# Fitting a minibinder to phosphopantetheine adenylyltransferase

An exposed strand edge offers backbone hydrogen bonds, the helices beside it offer aromatic and aliphatic side chains, and charged groups lie among them. How can a small protein cover the greasy surface while leaving the polar groups satisfied? That is the problem at this site on phosphopantetheine adenylyltransferase from a Planctomycetota bacterium.

Target sequence: MKNGEPAKGDVKIRRVSQTPRALYPGTFDPITLGHLDLIRRGVDLFGSLCVAVARNDSKTPLFSVEERLDMIRAETRELPGVSVESFGGLVVEYCRLRGIPTILRGVRTASDFEYEFRMALTNRVLNEGVETVFVMPNESYAYLSSSLIKEVYSSGGDLTRFLTPSVHERLLRRLRRP

Starting minibinder, 73 residues: SKFEEFIKEIIDILSKYSNIIIKFRKDGKVEIFFKDEKDKNYVLVIDQDKKGEPYISSAREIKSIEEYKKLLN

This is the structural model for those sequences.
């Protein structure tokens, strides 16, 4: 045997690196159709994507970190190349610890870009080994903060445009008054 | 900054196109990918001169999906 190549005439599926090519960090409270669109595009672009729930980034979350992870895992169960984790602290430090070379972010407008641009520059200073890729969505998926979700719900608005049926049902249970 | 404003202006101009992707490279350059109305992929490379003045250092069509994904990775 001269090297690590498969034996002559054999076709083998080689195990690829377990380190994701990109990290998609966010609150995901809860995961929305806009998030899912970006996850699908991200795994198509990079082959492997870690969806990472930021711990302690919300003052009053709708769902616990574990509930958010559970919902993301359920919604991405059929997407090969997606892993789901949580992290504390700075995104770039998590990338450094995991060896992840790319941060994936969604932006919808030039005004969203101003904040994300500054974060990308800051992140590169803090971790010179990381690059940031922004994806602008093809469709107007709303960003739904937990406070905006509560406002839409209390106003009788239709959240089904932004959530899968499963996530929507779970949200209604959380927000339903006794 | 002049660099940020330049990139924002380019993004506004390109907003009529689809599949806009913006990559912040390790070397400080910014790449903007977009798809035109004829389904052709392009990449612009934005850089700064020694005085910090922004410019487009490259603009070209990306001819294959393999090259497109390689540039993003």
């Amino acid at each position: 045997m001269k090297n690590g190549e498969p034996a002559k005439g054999d076709v083998k599926i080689r195990r690829v690196s377990q380190t994701p090519r990109a990290l998609y960090p966010g609150t995901f409270d809860p995961i929305t159709l806009g998030h899912l669109d970006l996850i699908r595009r991200g795994v198509d672009l990079f082959g492997s994507l870690c969806v990472a729930v930021a711990r302690n980034d919300s003052k009053t979350p709708l769902f616990s970190v574990e509930e958010r992870l559970d919902m993301i895992r359920a919604e991405t169960r059929e997407l090969p190349g997606v892993s789901v984790e949580s992290f504390g602290g700075l995104v770039v430090e998590y990338c450094r610890l995991r060896g992840i070379p790319t941060i994936l972010r969604g932006v919808r407008t030039a005004s969203d870009f101003e904040y994300e641009f500054r974060m990308a520059l800051t992140n590169r200073v803090l971790n010179e080994g990381v690059e940031t890729v922004f994806v602008m969505p093809n469709e107007s998926y709303a960003y739904l903060s937990s406070s905006l979700i509560k406002e839409v719900y209390s106003s009788g608005g239709d959240l089904t445009r932004f959530l899968t049926p499963s996530v929507h049902e779970r949200l209604l249970r959380r927000l339903r008054r006794p | 900054s002049k660099f940020e404003e330049f990139i924002k202006e380019i993004i506004d101009i390109l907003s009529k196109y689809s599949n806009i992707i913006i990559k912040f490279r390790k070397d400080g350059k910014v790449e903007i990918f977009f798809k035109d109305e004829k389904d052709k992929n392009y990449v612009l490379v934005i850089d700064q001169d020694k005085k910090g003045e922004p410019y487009i250092s490259s603009a070209r069509e990306i001819k294959s999906i393999e090259e497109y994904k390689k540039l993003l990775n």

All structures and binding outcomes here come from computation, not measurement. Each mutant is made from, and compared with, the incumbent, meaning the best design so far.

## 1. What do F3N, I20L, I22V and L72D do together?

Prediction: A large loss of predicted affinity. The binder adopts a different pose, and all four positions lose their hold on target Phe113, Phe117, Phe134, Met136 and Leu45. Making two hydrophobic contacts polar is a plausible cause, though no change is isolated.

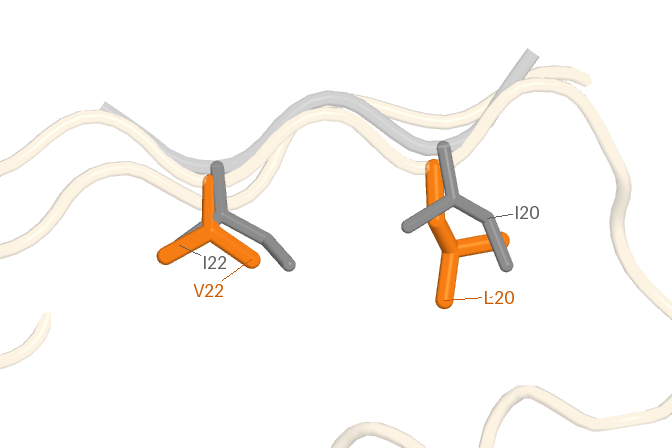
I22V and I20L, with the old binder laid onto the new pose, old side chains gray and new ones orange; target residues, otherwise blue, are too distant to draw. Each close-up shows one of several predicted models, with close polar atoms joined by dashes; a bond that most other predictions lack is treated as absent in the text.

## 2. How does a mutant with I21Q, I22F, K69N and N73E fare?

Prediction: It is a far poorer predicted binder, again in another pose. Binder position 22 no longer pairs with the backbone of target Phe134, and the other three give up their contacts around target Asp44 and Leu45, including a salt bridge.

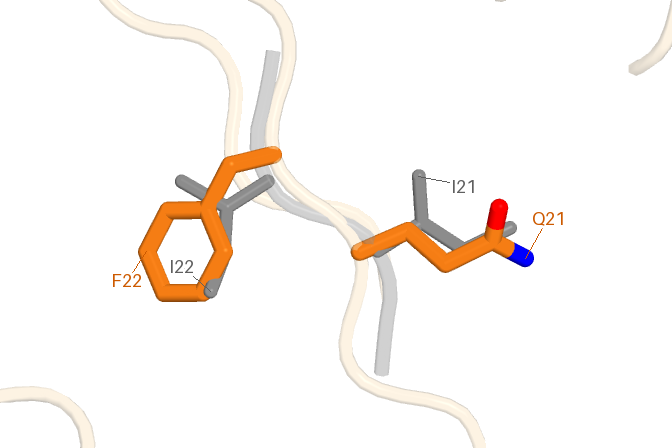
I22F and I21Q, with the old binder laid onto the new pose and no target residue near enough to draw.

## 3. What follows from D12L, I20Y, K26N and N73S?

Prediction: Predicted affinity falls. Binder Tyr20 still lies against target Met136 but lacks isoleucine's backbone hydrogen bond to it, and Ser73 drops the bond to target Leu45. These losses may outweigh a new bond from binder Asn26 to the backbone of target Glu128.

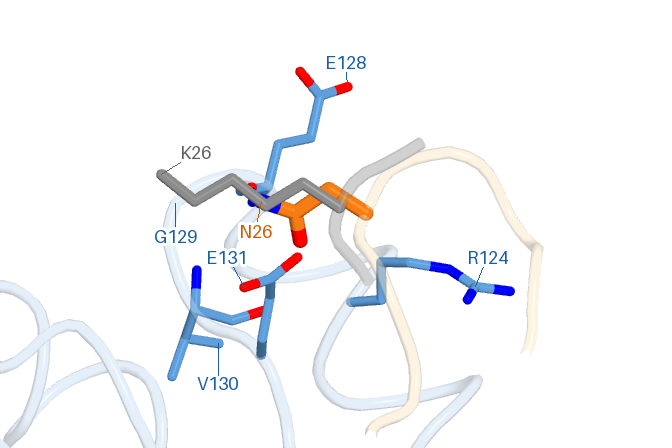
K26N beside target Arg124, Glu128, Gly129 and Glu131.

## 4. Does I11L matter?

Prediction: Predicted binding holds level, and the change is not kept. In the binder's first helix, leucine retains contact with target Phe113 but not Met136, suggesting that the latter contact is dispensable here.

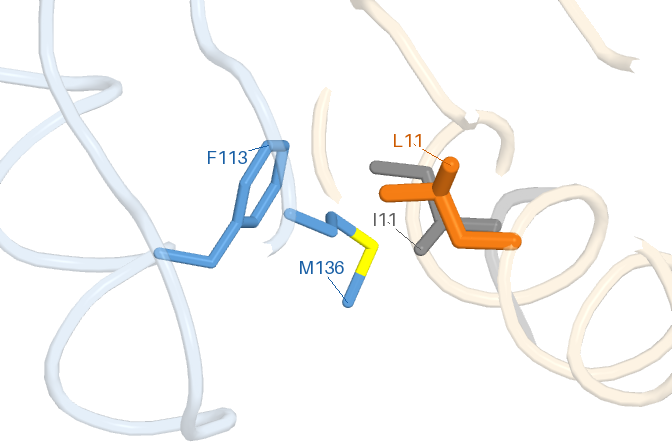
I11L with target Phe113 and Met136.

## 5. What is the effect of E4N?

Prediction: Little changes in predicted affinity. Asparagine removes a negative charge near target Glu114 and still rests on Phe117, while binder Lys8 loses touch with target Phe113. Any relief of repulsion brings no net benefit, so the incumbent stays.

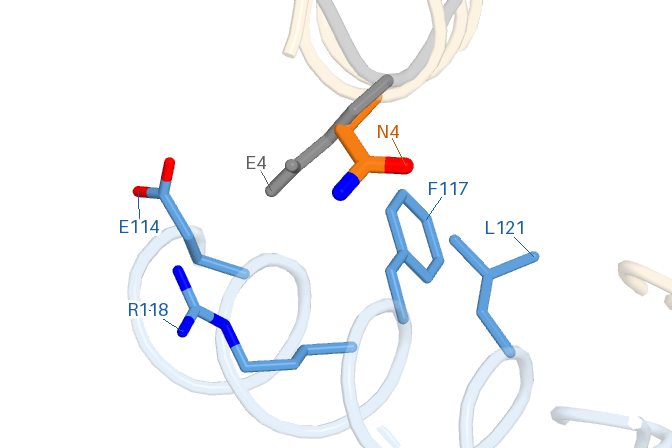
E4N among target Glu114, Phe117, Arg118 and Leu121.

## 6. What about E4D, S15K, S18E and I22L?

Prediction: This set is expected to hurt badly. Yet binder Leu22 keeps its strand pairing and packing and also reaches target Met136, Asp4 stays on target Phe117, and Glu18 meets target Asn138. Position 15 makes no lasting contact either way. The contacts do not explain the loss.

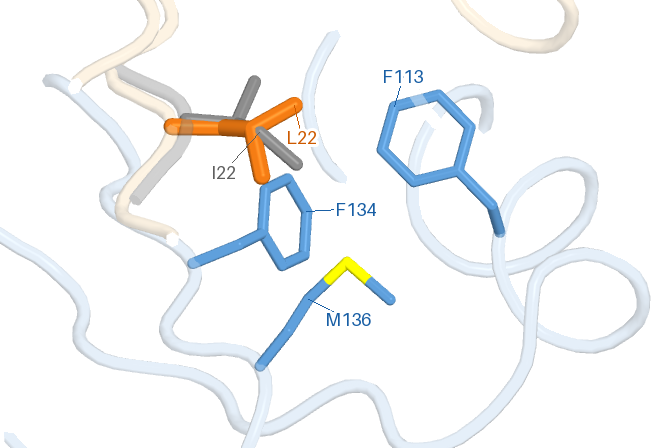
I22L with target Phe113, Phe134 and Met136.

## 7. Where do E4K, K8E, K26A and Y68E lead?

Prediction: To a large predicted loss. The salt bridge with target Glu114 moves from binder position 8 to 4, leaving the new Glu8 near a like charge. Binder Ala26 loses target Gly129, and position 68 its faint touch on target Leu45. Repulsion may contribute, but the changes cannot be separated.

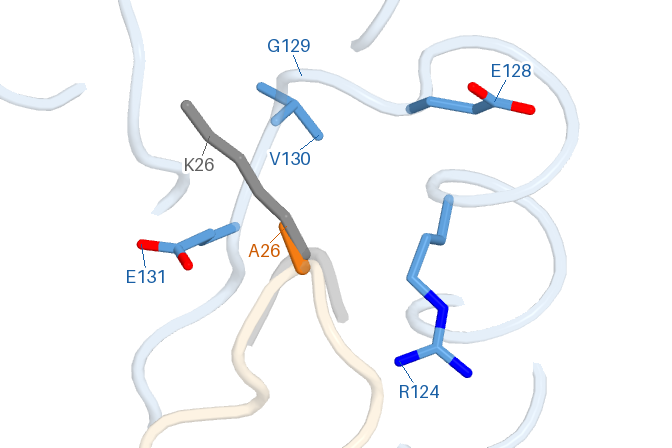
K26A near target Arg124, Gly129 and Glu131.

## 8. What does K26H do?

Prediction: It leaves predicted binding about the same and is not adopted. In this binder loop, histidine preserves the backbone bond to target Glu131, adds a hydrogen bond to Glu128 and touches Val130. Extra contacts need not make a better design.

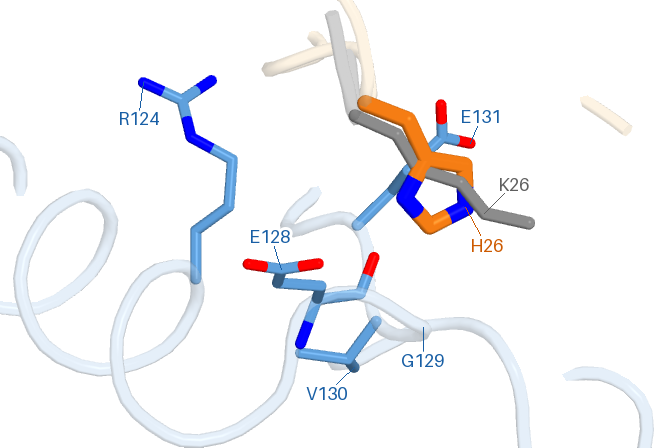
K26H alongside target Glu128, Gly129, Val130 and Glu131.

## 9. How does F3Y compare?

Prediction: The mutant is a comparable predicted binder, so the starting design remains the incumbent. Tyrosine only grazes target Phe117, where phenylalanine makes fuller contact, while binder Tyr68 settles against target Leu45.

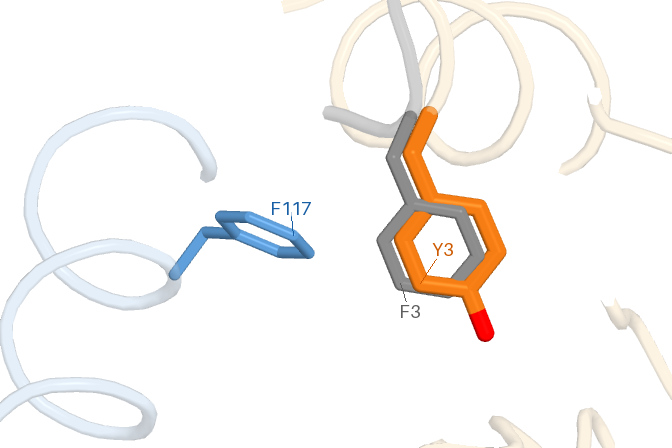
F3Y next to target Phe117.

## 10. What comes of N19D, I22V, F24L and K26S?

Prediction: A predicted gain, and all four changes pass into the new incumbent. On the binder's first strand, Val22 keeps isoleucine's contacts with target Phe113 and Phe134. Binder Leu24 gives up those two rings but holds target Phe117, Ala120 and Leu121, reaches Arg124 and stays paired with Thr132.

Binder Ser26 adds hydrogen bonds to target Glu131 and Arg124, whereas Asp19 loses the bond to target Asn138. Binder Val30 now meets target Phe117. Smaller side chains may let the sheet seat more closely, but no single change can take the credit.

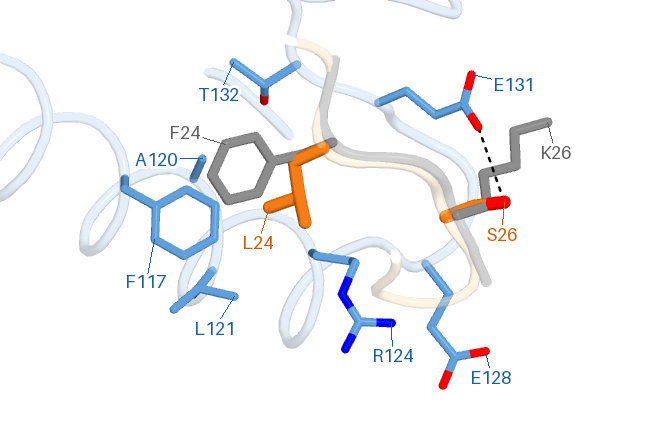
F24L and K26S with target Phe117, Ala120, Leu121, Arg124 and Glu131.

## 11. Does F3L make a difference?

Prediction: It is predicted to impair binding, and binder Phe3 stays. Both side chains touch target Phe117, so the contacts offer no clear reason. Since tyrosine is tolerated in the starting design, this helix position may prefer an aromatic ring.

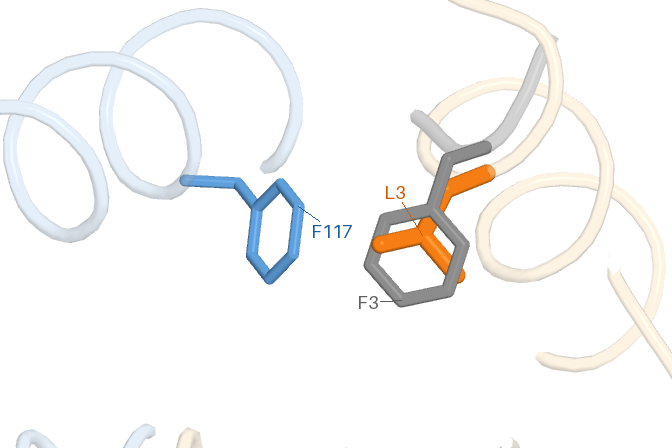
F3L beside target Phe117.

## 12. What happens with L24I?

Prediction: Predicted affinity is essentially unchanged, and leucine is retained. Isoleucine keeps the backbone pairing but trades packing against target Leu121 and Arg124 for Thr132 and Phe134. The patch seems to accept either aliphatic shape.

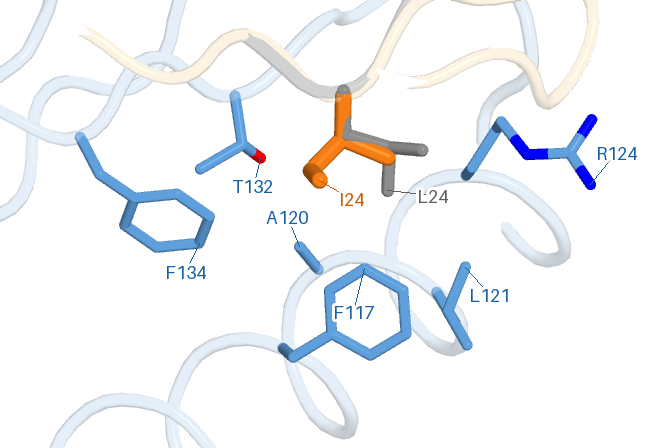
L24I among target Phe117, Ala120, Leu121, Arg124, Thr132 and Phe134.

## 13. How does K8M fare?

Prediction: Predicted affinity rises, making this mutant the incumbent. Binder Lys8 touches target Ala110 and forms a salt bridge with Glu114; methionine instead lies across target Phe113, Glu114 and Phe117. Covering the rings with a flexible, nonpolar chain is probably worth more than an exposed ion pair, even though binder Phe3 loses contact with target Phe117.

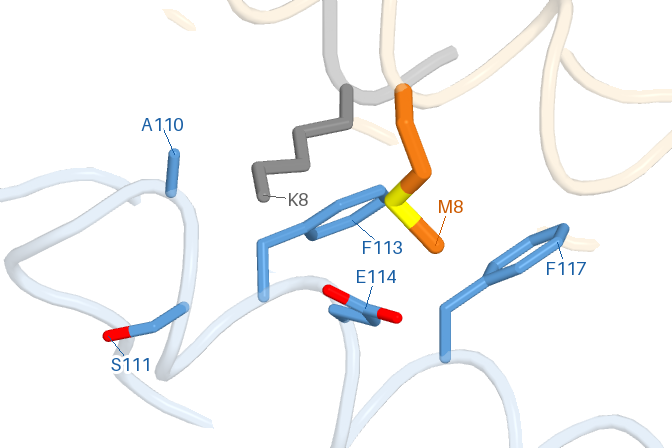
K8M with target Ala110, Phe113, Glu114 and Phe117.

## 14. What do E4K, I7V, I21M and L72Y add up to?

Prediction: They are predicted to impair binding severely. No reliable pose emerges, so the new contacts are unknown. In the incumbent, Glu4 forms a salt bridge with target Arg118, Ile7 covers target Phe113 and Phe117, and Ile21 and Leu72 both meet target Leu45. Disturbing any of these could contribute.

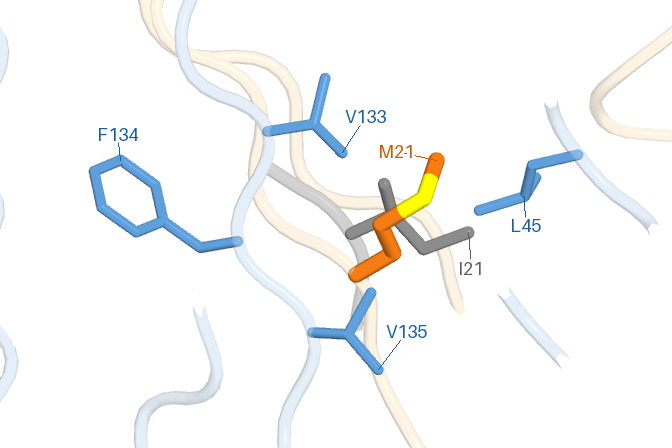
I21M with target Leu45, Val133, Phe134 and Val135.

## 15. What does L44I change?

Prediction: Nothing appreciable in predicted binding, so the incumbent stands. Neither side chain at this position on the binder's third strand makes lasting contact with the target.

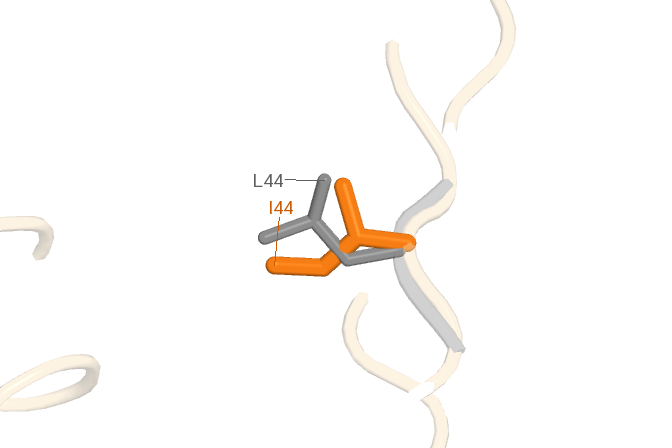
L44I, with no target residue close enough to show.

## 16. How does I20V compare?

Prediction: It is expected neither to help nor to hurt, and is not carried forward. Valine keeps both the packing and the backbone bond with target Met136, so isoleucine's extra carbon appears unnecessary.

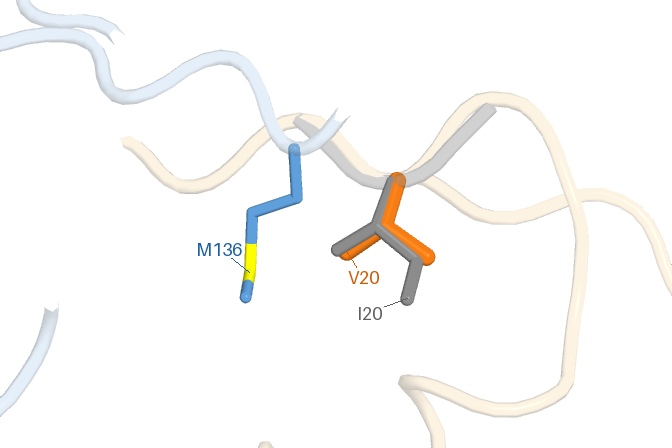
I20V against target Met136.

## 17. What is the effect of Y68R?

Prediction: A predicted loss. Binder Tyr68 has no lasting target contact, and arginine merely brushes target Leu45. However, binder Lys69 and Leu72 both stop packing against that leucine, and Lys69 also against target Asp44. Tyrosine may help position the binder's second helix, which would also fit Y68E appearing in a poorer mutant.

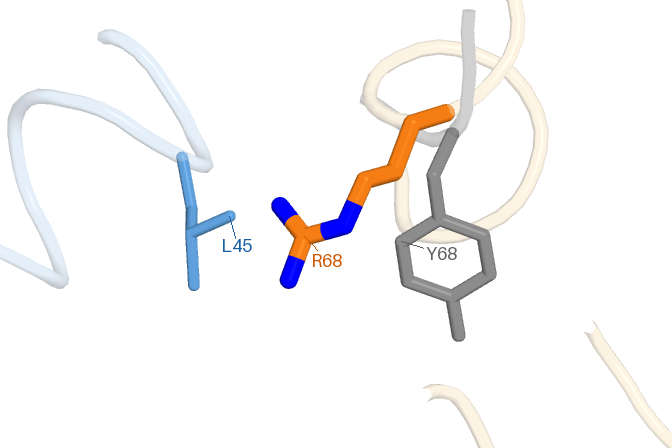
Y68R near target Leu45.

## What does this target want from a binder?

The best design is mutant 13, which carries K8M, N19D, I22V, F24L and K26S. It is a far better predicted binder than the start, with a confidently modelled interface.

Final sequence: SKFEEFIMEIIDILSKYSDIIVKLRSDGKVEIFFKDEKDKNYVLVIDQDKKGEPYISSAREIKSIEEYKKLLN

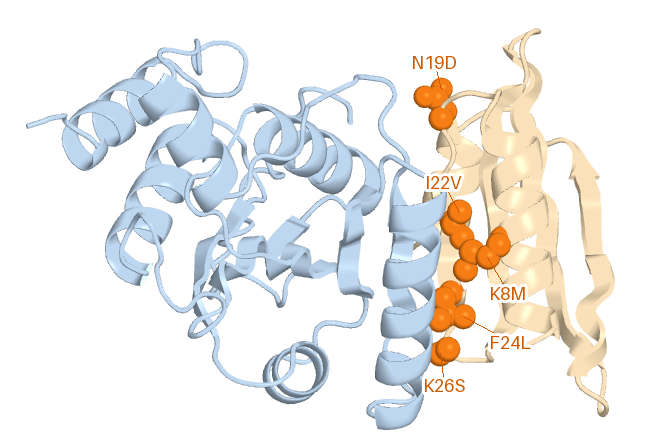
The final complex, with the target pale blue, the binder pale orange and the side chains that differ from the start as orange spheres.

The predictions favor a binder that extends the target's sheet, with the backbones of binder positions 20, 22 and 24 bonded to target Met136, Phe134 and Thr132. Compact aliphatic side chains suit this stretch: isoleucine or valine at 20 and 22, leucine or isoleucine at 24. Polar contacts flank it, with binder Lys23 and Ser26 engaging target Glu131 and, in the final model, binder Asp19 bonding to target Asn138.

On the binder's first helix, they favor nonpolar Ile7, Met8 and Ile11 over the patch formed by target Phe113 and Phe117; K8M is the only change to give a predicted gain alone. An aromatic residue seems preferred at binder position 3. On the second helix, Lys69 pairs with target Asp44, and Leu72 covers target Leu45 and Phe46.

The predictions argue against F3L and Y68R individually. Tyrosine at 20, leucine or phenylalanine at 22, replacements for Ile21 or Leu72, and charge reversals at 4 and 8 also merit caution, though each appears only alongside other changes.